Engineer: The target is a TfoX N-terminal domain-containing protein from Actinomycetota, possibly just one domain of it: MTAASVQHLFDDVSERLLEQDGTVEQGRMMNAVGLKTRGKFFAMVVKGELVVKLPRERVDALVASGKGRRFDPGHGRLMKEWATLRPANRRACDAFISEARDFVEAPAARRARRAARSPRRSAPRRPC

The starting design is a 63-residue minibinder: MKKLSKEEIIKEIKEFFKKHKDLEYNLIFMFFKERVSDYYEDPEYGDFEELVEDFKFLKKYLQ

Predicted complex (target, then binder):
């Protein structure tokens, strides 16, 4: 399959999420529309590539496996919790966006408190 | 070289955002604003030293 751009895959997944999850909404940025949950962006398309917010360890794993890059919003300083990806199909695109929604949907304070009680939840990444 | 508290640095960041309101939809500003927001919601979650480094970088970038 060669015709579906990342933008088309993103739009399709976005429609599903907006219908199925009342916490998900669209958000405007300069020349794109992204997805927000609880007022925070978690997914968008930038220059034809999928950009999603994920835990640092997950971004590190994606980079190490060659599946993604750290996102650069334009100033050469790479984001540690944002990955730039080129999902090959809708299922992969949906999986990344859903993972990002789950990460961002949970309050950062709750995640931090749980991580602090769990020993070293900067745990190993499995890039496979 | 001046030494600023966390509160003074955060105040400087907020004033910087007000000075550059015309860039509020710029991706670079948007992502940095989210970093600041994450720090406010949970200072223990965000790495303040990284926030300061990002701010220094942003200021230099806009020079």
């Amino acid at each position: 399959m060669t015709a579906a751009s990342v933008q088309h895959l993103f739009d399709d997944v976005s429609e599903r999420l907006l219908e199925q999850d009342g916490t998900v909404e669209q958000g405007r940025m300069m020349n794109a529309v992204g997805l927000k949950t609880r007022g925070k962006f978690f997914a968008m398309v930038v220059k034809g590539e999928l950009v999603v917010k994920l835990p640092r360890e997950r971004v590190d794993a994606l980079v190490a496996s060659g599946k993604g890059r750290r996102f650069d919003p334009g100033h050469g300083r790479l984001m540690k919790e944002w990955a730039t990806l080129r999902p090959a199909n809708r299922r992969a695109c949906d999986a990344f966006i859903s993972e990002a929604r789950d990460f961002v949907e949970a309050p950062a304070a709750r995640r931090a408190r749980r991580a602090a009680r769990s020993p070293r939840r900067s745990a190993p990444r499995r890039p496979c | 070289m001046k030494k600023l508290s966390k509160e003074e640095i955060i105040k400087e960041i907020k004033e910087f955002f007000k000075k550059h309101k015309d860039l509020e939809y710029n991706l670079i500003f948007m992502f940095f604003k989210e970093r600041v927001s994450d720090y406010y919601e949970d200072p223990e979650y965000g790495d303040f030293e990284e926030l300061v480094e990002d701010f220094k970088f942003l200021k230099k970038y806009l020079q």

Where do they meet?

Analyst: The binder's second helix lays L27, I28, M30 and F31 on a mostly hydrophobic target patch that includes M29, F41, M44, F71, P73, M79 and W82. Further along, binder D38 pairs with target K40 and K53, while the third helix meets target R56, H75, R77 and K80. All structures and outcomes here are computed predictions, untested by experiment.

Engineer: Call the best design so far the template. How are the third-helix replacements E50M and E53I predicted to affect the thermodynamic favourability of binding?

Analyst: It is predicted to be about the same, so the template stays. Binder position 50 trades salt bridges with target R56 and K80 for packing on R77, and I53 makes no lasting contact. The pose shifts, and new contacts, such as binder Y25 on target M29, may offset the lost charge pairs.

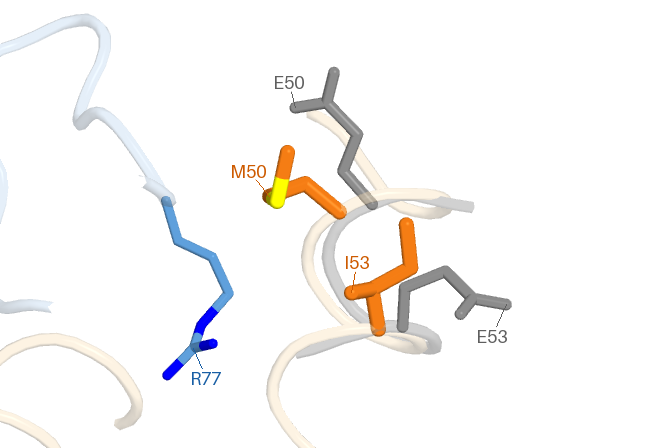
E50M and E53I near target R77, with the old binder laid onto the new pose, old side chains gray, new ones orange and target residues blue. The close-ups each come from a single predicted structure, whose polar contacts are dashed; a bond that most other predictions lack is treated as absent in the text.

Engineer: Is the F31M, E34F, D42Y variant predicted to strengthen or weaken binding?

Analyst: Neither, and it is set aside. Binder M31 loses the ring's contact with target M44, but F34 settles against target F41 and W82, and loop residue Y42 reaches target R111. Gains and losses may cancel.

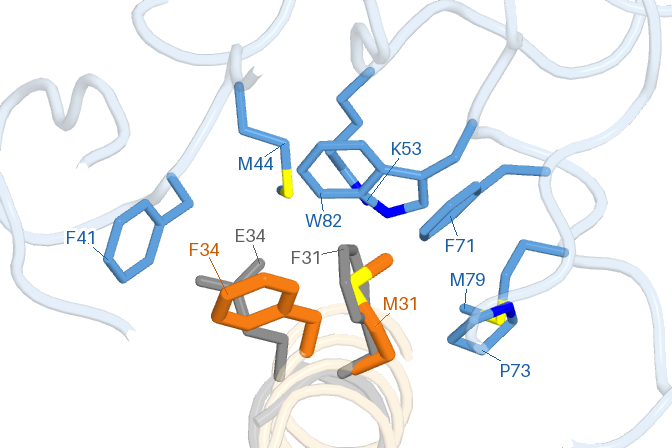
F31M and E34F among target F41, M44, F71, M79 and W82.

Engineer: Relative to the template, would N26D and D42N be expected to raise or lower binding?

Analyst: They would likely leave it unchanged, so neither is kept. Both sit in binder loops. N26 only grazes target M30, and neither new side chain holds a target contact, which fits the outcome.

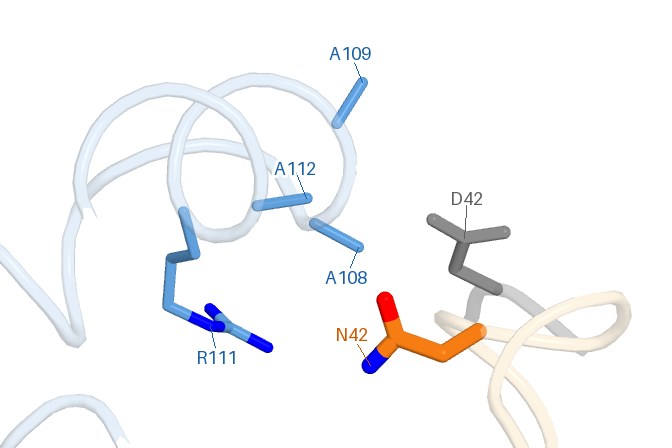
D42N with target A108, A109, R111 and A112.

Engineer: Would L27M and Y40E be worth keeping?

Analyst: Yes, predicted binding improves, and both enter the template. In the second helix, binder L27 rests on target M29, whereas M27 also reaches V46 and F71. The longer, flexible side chain plausibly fits this hydrophobic surface better. Binder position 40 has no stable contact either way, though this step does not separate the replacements.

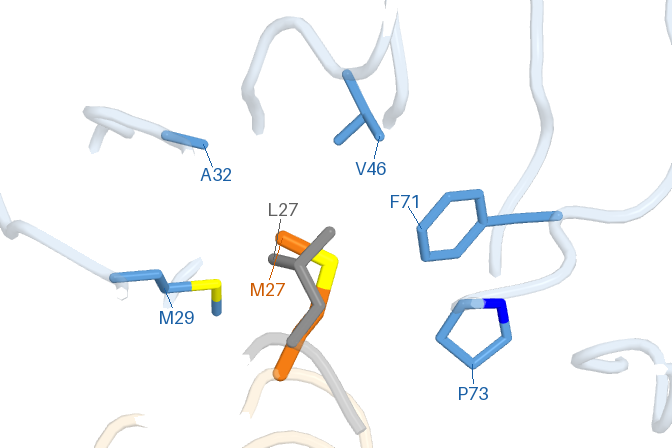
L27M beside target M29, V46 and F71.

Engineer: What happens to the predicted favourability of binding with N26H, G46E and E53D?

Analyst: As modelled, it hardly moves, and the template stands. Binder H26 leans on target M30 and D53 forms a salt bridge with target R77, but loop residue E46 comes close to target E81. Repulsion between those acids may cancel the gains.

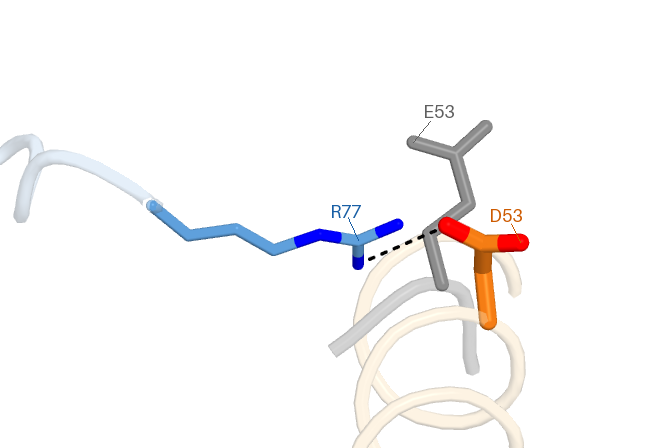
E53D beside target R77.

Engineer: Are I28P, Y45S and E53Y expected to strengthen or weaken binding?

Analyst: They are predicted to strengthen it, and all are carried forward. Binder P28 keeps isoleucine's contacts with target P73, G74 and H75, and sits near the start of its helix, where proline is often tolerated. Binder Y53 lies against target R77, which glutamate only brushed, and M27 gains target P73. Binder S45 gives up tyrosine's hydrogen bond to target E81. Better packing may outweigh that loss, but no single replacement can take the credit.

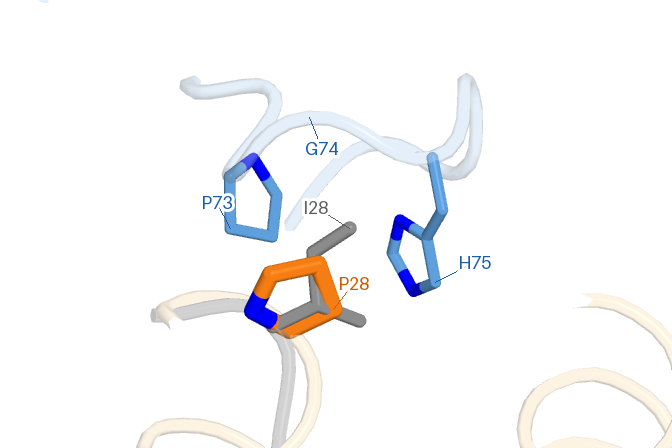
I28P against target P73, G74 and H75.

Engineer: Would F31Y, Y53W and F57E be expected to raise or lower binding?

Analyst: They are predicted to lower it sharply, so they are dropped. No reliable pose emerges, leaving only the old contacts as evidence. Binder F31 sits amid the hydrophobic patch, where a hydroxyl could be costly to bury, and F57E removes a ring from target H75 and R77. Either could hurt, as could the bulkier W53.

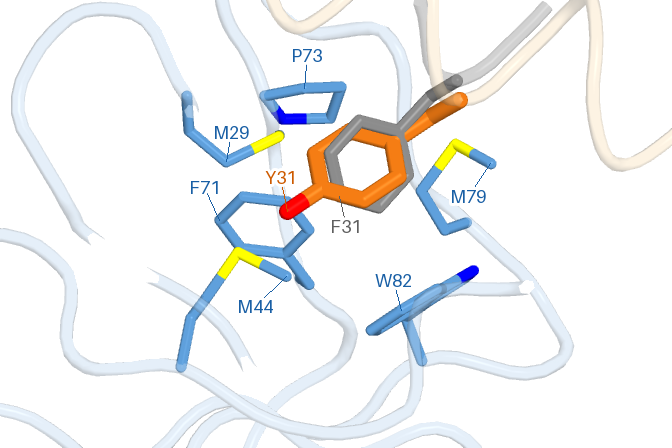
F31Y with target M29, M44, F71, P73, M79 and W82.

Engineer: If K6G and E50N were adopted, would they earn their place?

Analyst: No, predicted binding declines. Binder N50 swaps a salt bridge with target K80 for a hydrogen bond to R77, and binder M27 slips off target P73. Yet losing E50 was tolerated in the first step, so its charge may not be the explanation. Position 6 has no steady partner, but glycine could destabilise the binder's first helix.

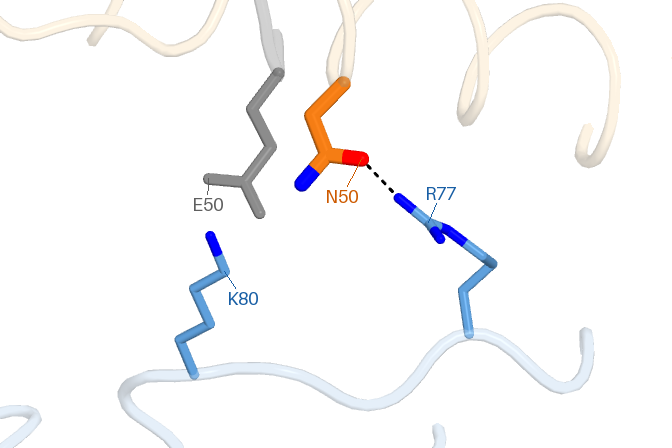
E50N near target R77 and K80.

Engineer: How does the computed favourability of binding respond to M27Q and Y53A?

Analyst: It goes down in the prediction, so the template holds. Binder Q27 keeps target M29 but loses V46 and P73, and A53 scarcely reaches target R77. One side chain becomes polar and the other short, and either loss of packing could be responsible.

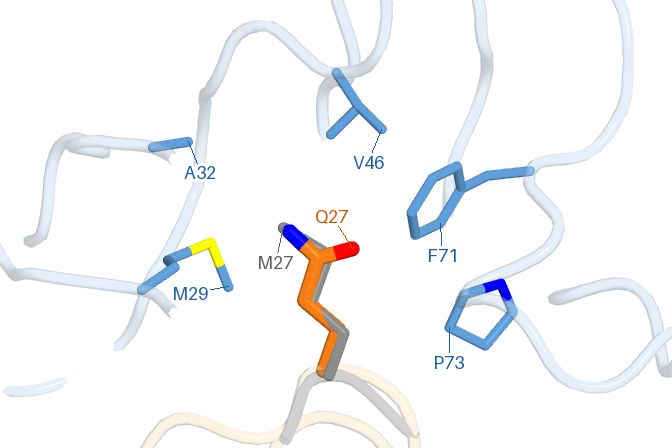
M27Q with target M29, V46 and P73.

Engineer: Is binding predicted to be stronger or weaker with P28S and D47R?

Analyst: Weaker, and neither is kept. Binder S28 hydrogen-bonds to the backbone of target P73 but gives up proline's packing along P73, G74 and H75. Binder R47, in a loop, pairs with target E81 while approaching the positive R56. The new polar contacts apparently fail to repay the lost packing and possible repulsion.

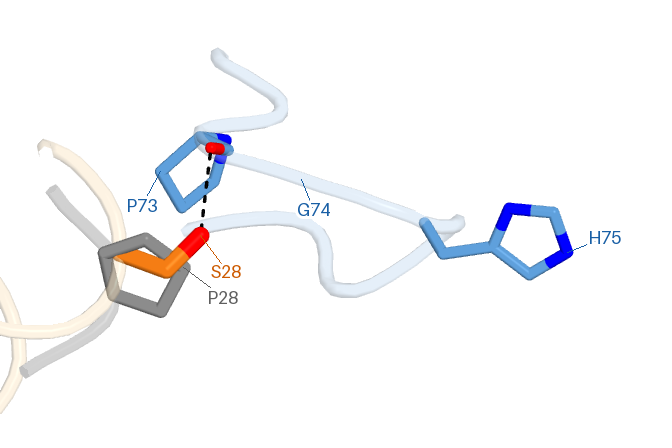
P28S beside target P73, G74 and H75.

Engineer: Are M30I and S37E expected to raise or lower binding?

Analyst: Raise it, most likely, and this becomes the template. Binder I30 covers target M29 and F41, as methionine did. Binder E37 loses serine's hydrogen bond to target K40, while binder E34 comes to rest on that lysine. The less flexible isoleucine might cost less to fix in place, but the contacts do not clearly explain the gain.

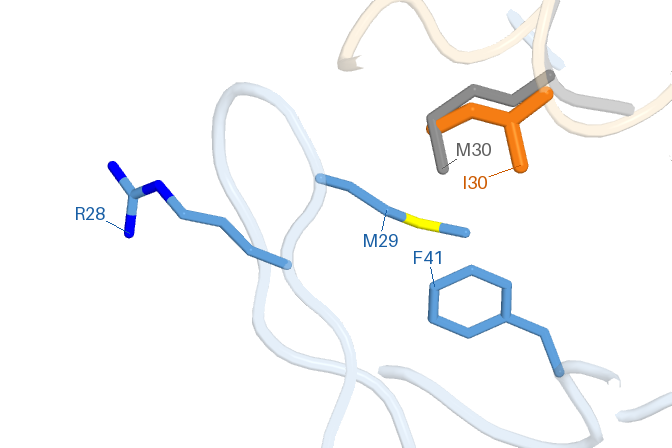
M30I with target R28, M29 and F41.

Engineer: Are I30Q, D42W and E50W worth adopting?

Analyst: No, computed binding falls steeply, and the binder cannot be placed with confidence. In the template, I30 covers hydrophobic surface, D42 pairs with target R114 and E50 with target K80. Making the first polar while turning both acids into bulky rings offers several possible causes.

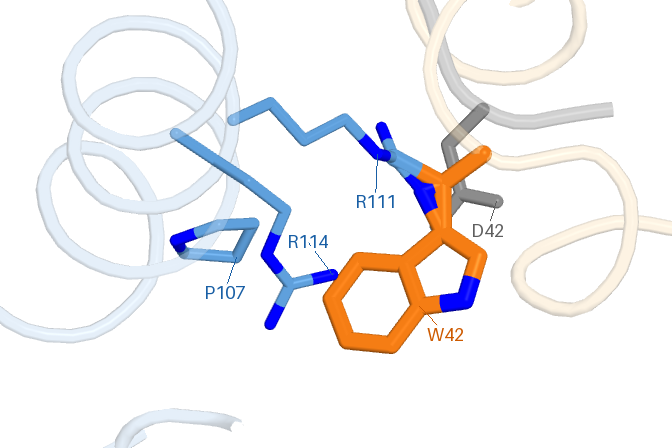
D42W near target P107, R111 and R114.

Engineer: How do Y25V and D38P affect the modelled favourability of binding?

Analyst: It is predicted to drop a long way, with no trustworthy pose, so both are discarded. The template's loop residue Y25 lies on target R28 and M29 and shares a backbone hydrogen bond with target M30. Valine offers less surface. Proline at binder position 38 removes the charge that pairs with target K40 and K53, and may also distort the second helix.

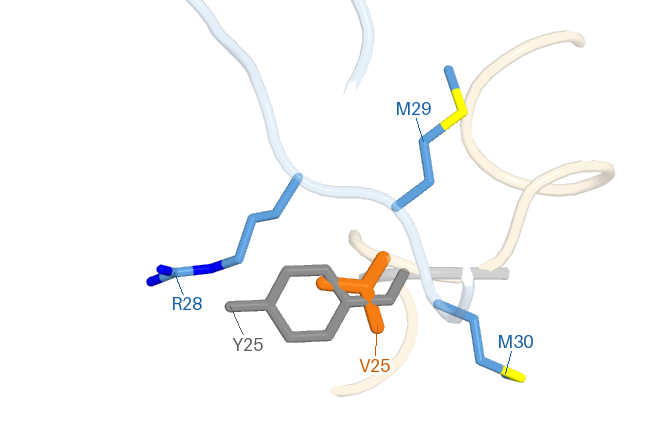
Y25V beside target R28, M29 and M30.

Engineer: Is the F31M, D38S, Y53Q variant expected to strengthen or weaken binding?

Analyst: It is predicted to weaken it greatly, and the template stays. Binder M31 loses target M29 and M44, S38 cannot form the lysine salt bridges, and Q53 only skims target R77. F31M was tolerated earlier, which casts suspicion on the other replacements, although F34 may have compensated in that step.

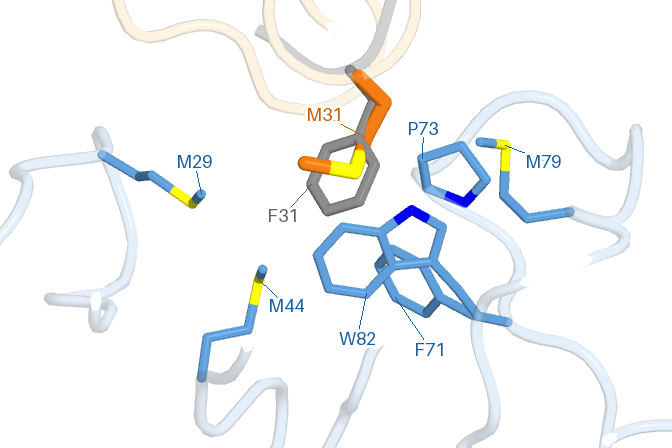
F31M among target M29, M44, F71, P73, M79 and W82.

Engineer: Against the template, are E44D and Y53F predicted to raise or lower binding?

Analyst: Neither is expected, so nothing changes. Binder loop position 44 has no regular contact with either acid, and F53 rests on target R77 as tyrosine does. That suggests the hydroxyl is dispensable for this contact.

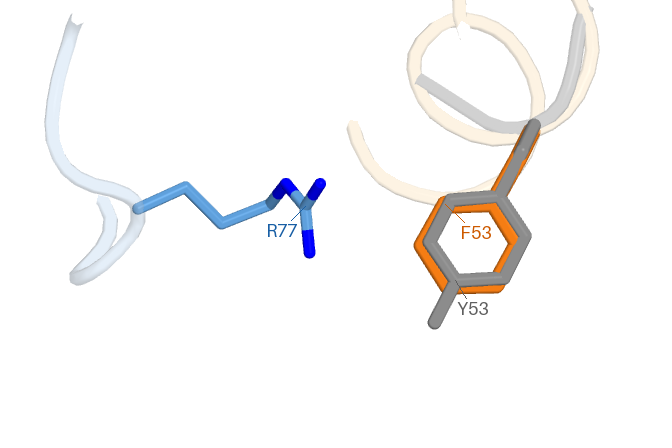
Y53F against target R77.

Engineer: Would it pay to keep I30A and E44R?

Analyst: No, modelled binding declines greatly. Binder A30 still touches target M29 but loses F41. Binder Y25 also leaves target R28 and M29, and E34 leaves target F41. Since binder R44 makes no lasting contact, the likelier cause is that alanine underfills the patch and loosens its neighbours, though the charge reversal could contribute.

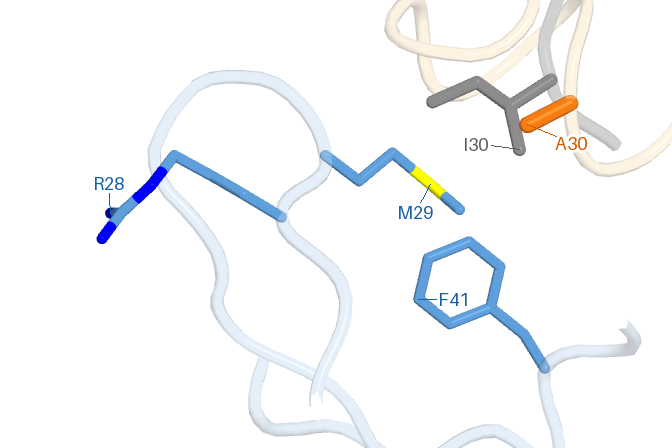
I30A with target R28, M29 and F41.

Engineer: What do D22H, G46V and L62F do to the computed favourability of binding?

Analyst: It is predicted to rise greatly, and all join the template. Binder positions 22 and 46 are in loops and 62 is in the third helix, and none holds a target contact before or after. The pose shifts and some contacts disappear, including binder M27 with target V46, so the contacts do not explain the gain. An effect on the binder's own shape or stiffness is possible.

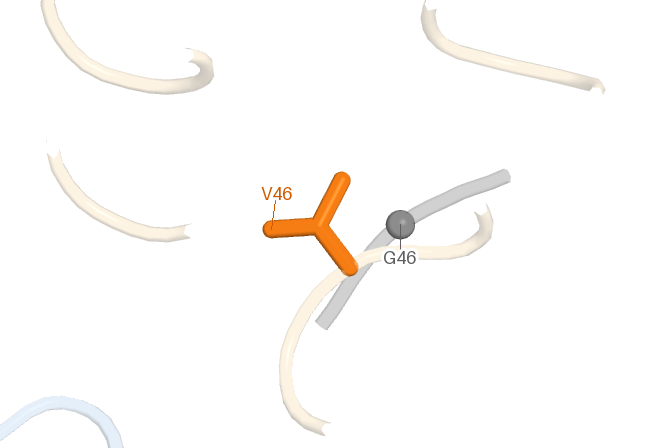
G46V, with no target residue close enough to be drawn.

Engineer: Are F31Y, E34Y and E44W predicted to strengthen or weaken binding?

Analyst: To weaken it severely, leaving no dependable pose, so they are rejected. The template's E34 lies on target K40 and hydrogen-bonds to the backbone of F41, which tyrosine may not reproduce, while binder E44 only grazes target R114. Both steps containing F31Y fare very badly, consistent with an unwelcome hydroxyl in the hydrophobic patch, but neither isolates it.

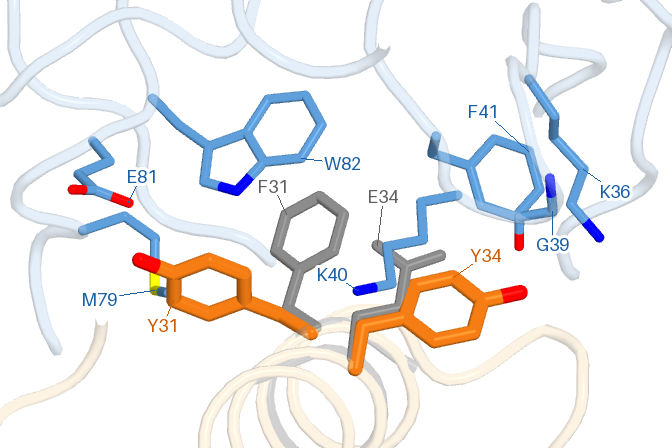
F31Y and E34Y laid onto the earlier design's pose, near target K40, F41, M79 and W82.

Engineer: Which design is best overall?

Analyst: The one carrying D22H, L27M, I28P, M30I, S37E, Y40E, Y45S, G46V, E53Y and L62F. Its interface is confidently modelled, and its predicted binding is far better than the starting design's: MKKLSKEEIIKEIKEFFKKHKHLEYNMPFIFFKERVEDYEEDPESVDFEELVYDFKFLKKYFQ

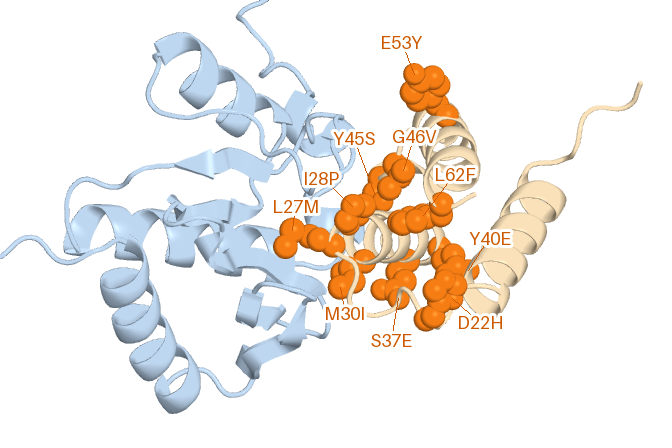
The whole final complex, with the target pale blue, the binder pale orange and side chains that differ from the start as orange spheres.

Engineer: So what does this target want from a binder?

Analyst: The predictions favour a hydrophobic face on the second helix: methionine at 27 reaching target M29, F71 and P73, proline at 28 against P73 and H75, isoleucine at 30 over M29 and F41, and phenylalanine at 31 in the middle of the patch. Binder Y25 extends that face onto target R28 and M29.

Around it, they favour acids facing the target's positive charges, with binder D38 at K40, K53 and R111, binder E41 at K40, and the apparently more replaceable E50 at R56 and K80. On the third helix, tyrosine or phenylalanine at 53 suits target R77, which also pairs with binder D54, while binder F57 and Y61 cover target H75.

They disfavour variants with polar side chains at binder positions 27, 28 or 30, alanine at 30, tyrosine at 31, or the loss of D38 or of the rings at 25, 53 and 57. Because the replacements come in groups, each preference is an inference. Positions outside the interface deserve attention too, since the largest predicted gain in one step comes from residues with no steady hold on the target.